Side-chain substitutions in a minibinder for a YjgF-like protein

The target, a YjgF-like protein from leotiomyceta: MRVATLSVSSKVASAQENIWPKKEGAPPRAGVPYSPATKAGGFIFISGQTSVKEDGDYLSVESSVTEKAHRMCQNARAILESAGSSTEKVVNVKVYFTNIDQDYDEFNKVYAEYFPHNPSRTSVEVTGLPKPADLEIDVIALA

The starting design, a 71-residue helical minibinder: SRSPEEIARLLEELSPELTLEEINRIIDEVWAEMMEAAGGRAAEISSPAGMREYARQVNERVVELALEKLS

The site spanned a set of target strands and their neighboring loops. It combined hydrophobic side chains, including Phe43, Phe45, Val91 and Ile140, with polar ones such as Asn92, Lys94, Tyr96 and Asp138. The binder's second helix lay across the region around target Asn92 and Lys94, its fourth helix covered target Phe45, and the first and third helices added smaller contacts. All structures and binding effects described here were computed, and only experiments could confirm them. Each candidate was compared with the baseline, the best design up to that point.

1. N24Y sharply decreased predicted affinity. In the starting design, Asn24 on the binder's second helix hydrogen-bonded to target Asn92 and the backbone of Val91 while resting against Ser120. The tyrosine variant could not be placed on the target with confidence. A compact amide can both donate and accept hydrogen bonds at close range, an arrangement the much larger ring probably could not reproduce.

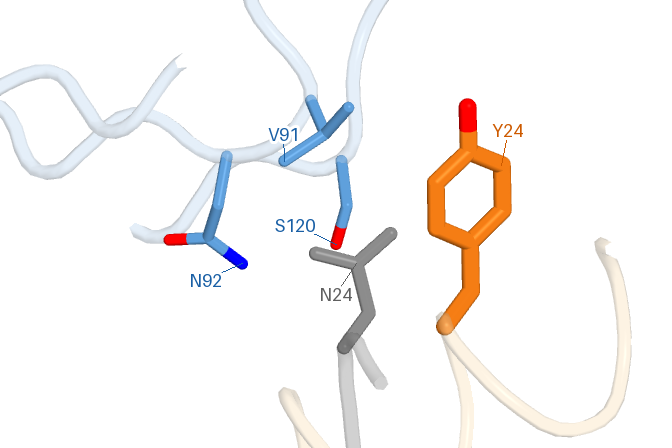
N24Y laid onto the baseline pose, with the old side chain in gray, the new one in orange and target Val91, Asn92 and Ser120 in blue. Dashes in these pictures mark polar contacts in a single prediction; the description keeps to bonds found in a majority of the models.

2. With D28Y, predicted affinity decreased greatly. Binder Asp28, a turn farther along the same helix, had formed a salt bridge with target Lys94 and a hydrogen bond with Asn92. No reliable complex emerged for this candidate. Tyrosine removed the negative charge and added bulk, and either change could have been responsible.

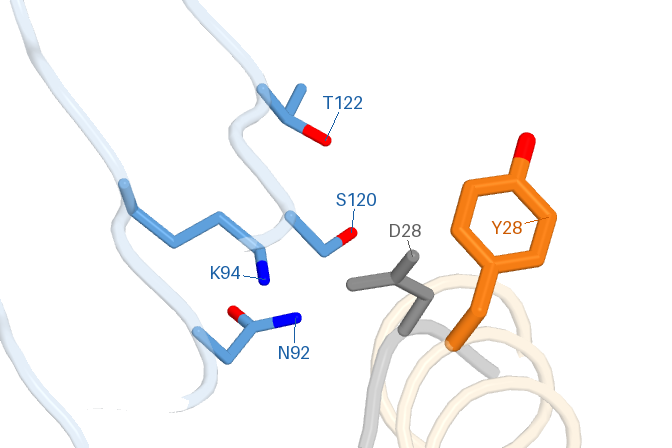
D28Y overlaid on the baseline pose beside target Asn92, Lys94, Ser120 and Thr122.

3. W31F brought a large decrease in predicted affinity. Trp31, also on the binder's second helix, had lain against target Lys94, Tyr96, Thr122 and Val124 and hydrogen-bonded to Tyr96. Phenylalanine kept an aromatic ring but offered less surface and no side-chain hydrogen bond donor, which may explain why the binding geometry became uncertain.

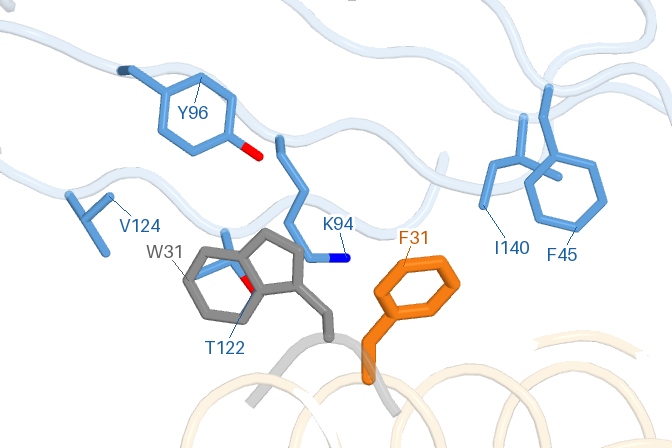
W31F on the baseline pose, among target Lys94, Tyr96, Thr122 and Val124.

4. The W31Y substitution decreased predicted affinity steeply. Tyrosine could in principle supply both an aromatic face and a hydrogen bond to target Tyr96, yet the candidate had no dependable placement. Its hydroxyl projects from the tip of a single ring, so it probably could not stand in for the ring NH of the broader tryptophan.

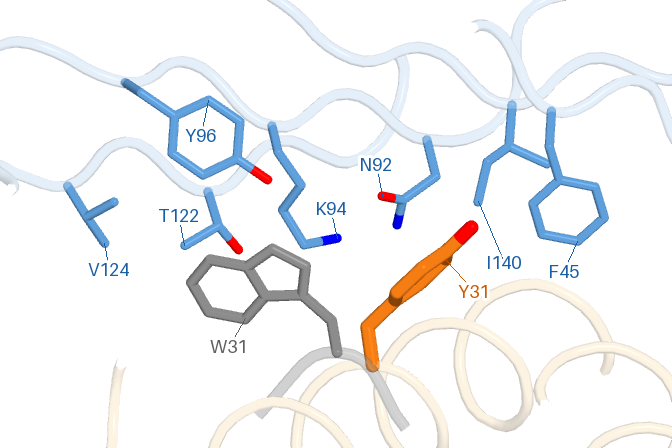
W31Y superimposed on the baseline pose near target Lys94, Tyr96, Thr122 and Val124.

5. Predicted affinity decreased markedly with D28I. Isoleucine's side chain could form neither the salt bridge to target Lys94 nor the hydrogen bond to Asn92, and the modelled complex was unreliable. Since this smaller replacement fared poorly just as tyrosine had, loss of the carboxylate was a likelier shared cause than size alone.

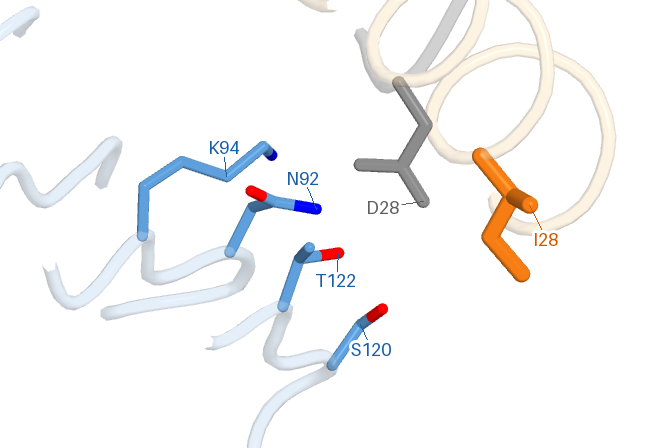
D28I set on the baseline pose with target Asn92, Lys94, Ser120 and Thr122.

6. For R41P, the result was a large decrease in predicted affinity. Binder Arg41 sat in the loop before the third helix and had no lasting contact with the target, so lost contacts did not explain the outcome or the variant's doubtful placement. Proline restricts the backbone and may have distorted the connection between helices.

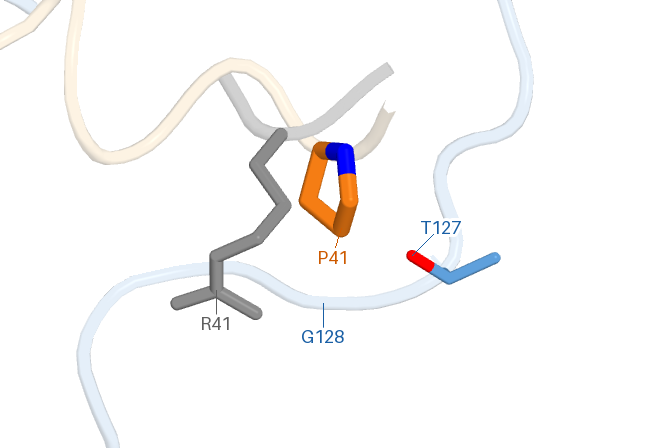
R41P laid onto the baseline pose, with target Thr127 and Gly128.

7. A55T strongly decreased predicted affinity. Ala55 on the binder's fourth helix had rested its methyl group on target Phe45, whereas the threonine variant gave no trustworthy arrangement. Threonine is larger, more polar and less favorable in helices, and it may have kept this helix from approaching the ring closely.

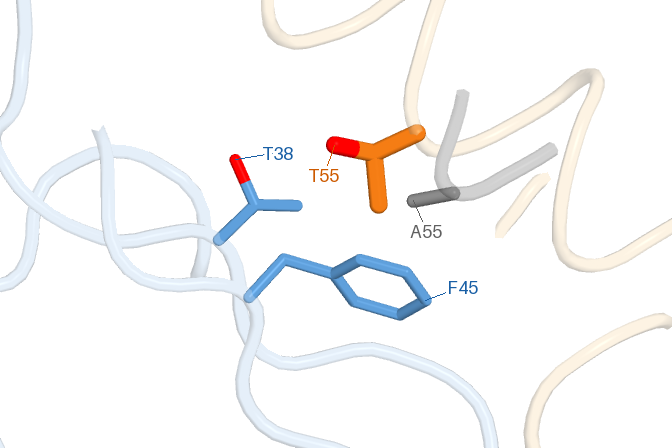
A55T overlaid on the baseline pose next to target Thr38 and Phe45.

8. The candidate carrying W31L showed a steep decrease in predicted affinity. Leucine was hydrophobic but lacked both the broad face that had covered target Lys94, Tyr96, Thr122 and Val124 and the donor that had bonded to Tyr96. Its position on the target remained unresolved. Together with the phenylalanine and tyrosine results, this suggested a need for tryptophan's particular shape and chemistry.

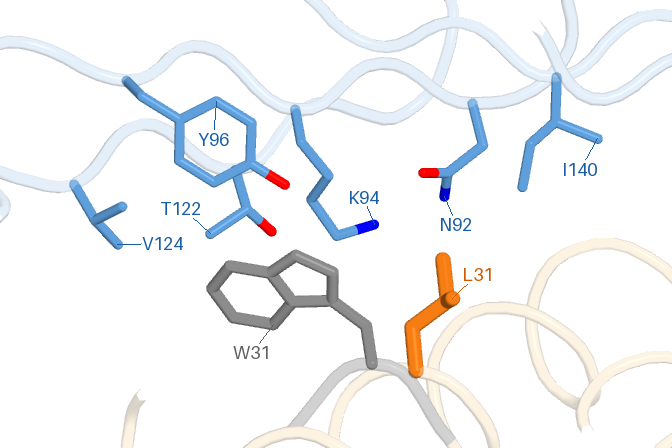
W31L on the baseline pose, surrounded by target Lys94, Tyr96, Thr122 and Val124.

9. M51Q greatly increased predicted affinity. Met51 on the binder's fourth helix had touched target Phe45 and Ser47. Gln51 kept only the Ser47 contact, and the binder settled into a different position. A polar side chain of similar length may have better suited this border of the hydrophobic patch, near target Asp138, although the contacts alone did not account for so large a gain. This candidate replaced the starting design as the baseline.

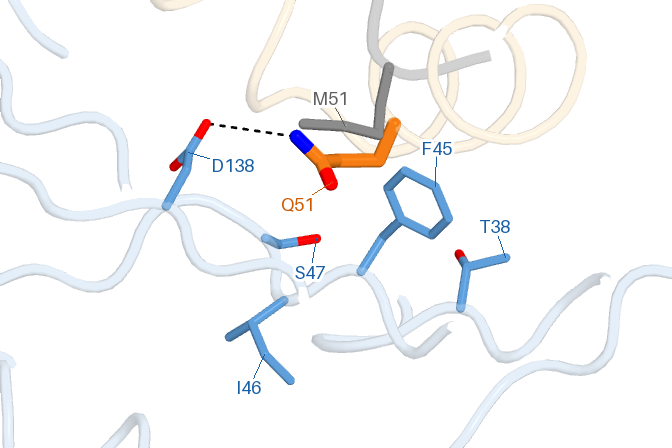
M51Q with target Thr38, Phe45, Ile46, Ser47 and Asp138.

10. Adding I45N to that baseline decreased predicted affinity sharply. Ile45, on the binder's third helix, had no persistent target partner, yet the asparagine variant could not be positioned reliably. The contacts offered no explanation. One possibility was that isoleucine supported the binder's own fold in a way that polar asparagine could not.

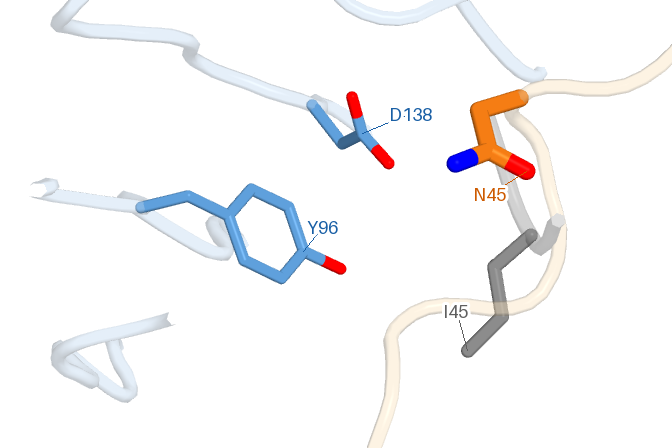
I45N superimposed on the baseline pose near target Tyr96 and Asp138.

11. Predicted affinity decreased with A42L. On the binder's third helix, Leu42 met target Tyr96 just as Ala42 had, but the binder moved and its Met35 lost contact with that same tyrosine. The larger side chain appeared to keep its own contact at a neighbor's expense, and alanine was retained.

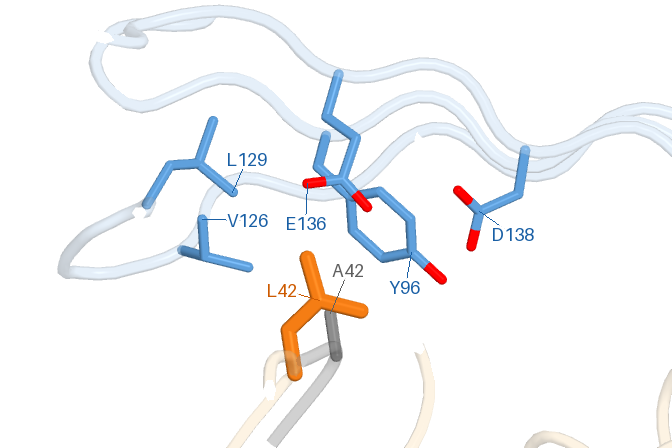
A42L beside target Tyr96, Val126, Leu129, Glu136 and Asp138.

12. I27V produced a large decrease in predicted affinity. Ile27 on the binder's second helix had nestled against target Asn92 and Ile140, and Val27 reached the same partners from an altered binding position. The identity of the contacts therefore did not explain the loss. Valine is one carbon smaller and may have filled the space less snugly.

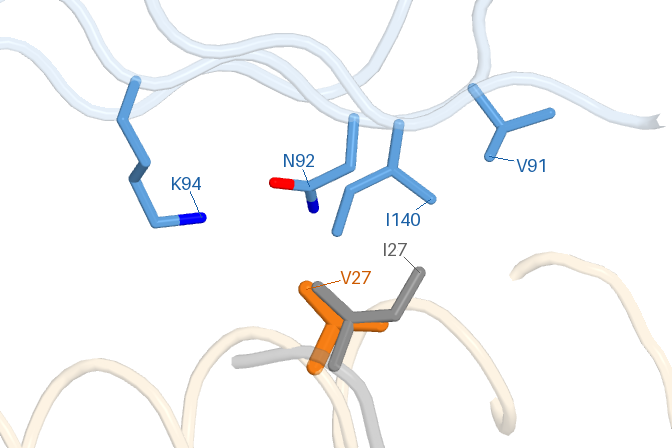
I27V among target Val91, Asn92, Lys94 and Ile140.

13. At the same position, I27E decreased predicted affinity severely. The packing against target Asn92 and Ile140 gave way to a complex too uncertain to interpret. Burying a charge beside Ile140 would probably be costly, and the valine and glutamate results together pointed to a need for both hydrophobic character and sufficient volume.

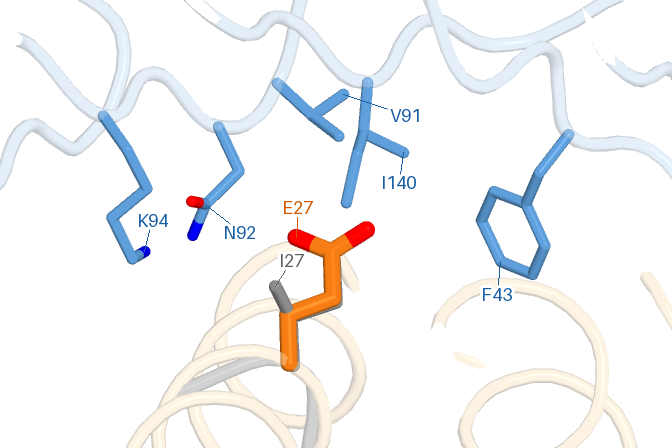
I27E set on the baseline pose with target Phe43, Val91, Asn92, Lys94 and Ile140.

14. E60A left predicted affinity essentially unchanged. Neither glutamate nor alanine at this position on the binder's fourth helix engaged the target consistently, so the charge seemed to matter little to the interface. The substitution was not carried forward.

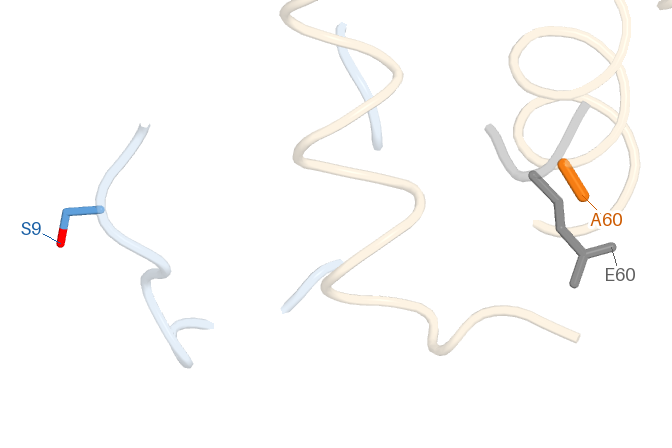
E60A shown with target Ser9.

15. With Y54L, predicted affinity increased. Tyr54 on the binder's fourth helix had contacted target Phe45 and Ile140, while Leu54 touched only Phe45. As the binder repositioned, its Ser46 gained a backbone-to-backbone hydrogen bond with target Gly48, its Pro48 met target Ser47, and its Gln51 reached target Ile46. The smaller hydrophobic side chain may have let this stretch sit closer. Y54L joined M51Q in the baseline.

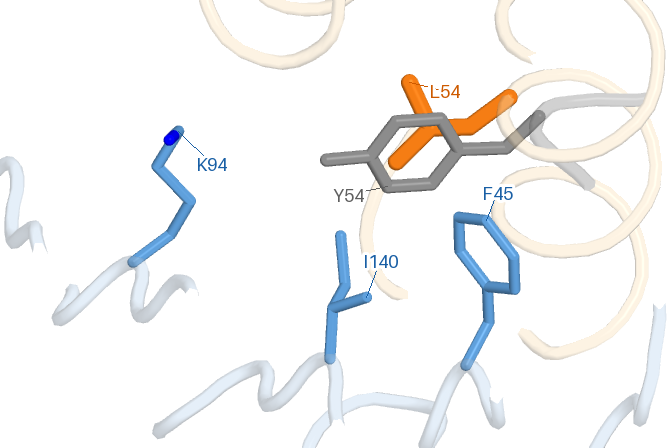
Y54L next to target Phe45, Lys94 and Ile140.

16. L11A increased predicted affinity. Leu11 on the binder's first helix had leaned on target Gly41, which Ala11 only grazed. In the adjusted complex, binder Glu12 met target Gly41 and Gly42, and binder Ser15 met target Phe43, although a backbone hydrogen bond between binder Arg52 and target Gln16 was lost. Trimming the leucine plausibly allowed more of the helix to approach the glycine loop. The substitution was kept.

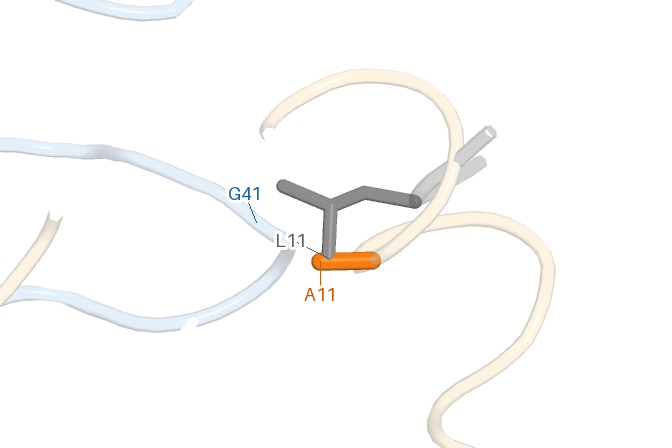
L11A beside target Gly41.

The best design overall combined M51Q, Y54L and L11A. Its predicted affinity was far higher than that of the starting design, and its interface was modelled with confidence.

Its sequence: SRSPEEIARLAEELSPELTLEEINRIIDEVWAEMMEAAGGRAAEISSPAGQRELARQVNERVVELALEKLS

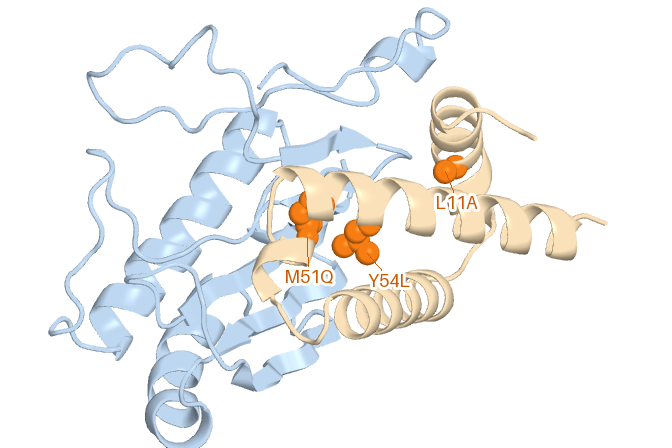
The whole final complex, with the target in pale blue, the binder in pale orange and the side chains changed by L11A, M51Q and Y54L as orange spheres.

The predictions favored a binder anchored by a closely matched second helix. That meant a compact amide at position 24 for target Asn92 and the Val91 backbone, isoleucine at 27 against target Ile140, a carboxylate at 28 for target Lys94, and tryptophan at 31 across the patch around target Tyr96. Every replacement tried at these positions greatly decreased predicted affinity, even conservative ones such as I27V and W31F.

Around that anchor, the predictions favored modest side chains: alanine at binder position 11 near target Gly41, alanine at 42 beside target Tyr96, and leucine at 54 with alanine at 55 over target Phe45. Position 51 did better with polar glutamine than with methionine. In the final model, Gln51 lay against target Phe45, Ile46 and Ser47 and hydrogen-bonded to Asp138, while binder Ser46 hydrogen-bonded to target Gly48, Glu136 and Asp138.

The changes to avoid, by these predictions, were removing the anchor's polar groups, shrinking binder positions 27 or 31, placing a negative charge at 27, and adding bulk at 42 or 55. Proline at 41 and asparagine at 45 were also strongly disfavored, so a binder residue without a stable target contact was not necessarily free to change.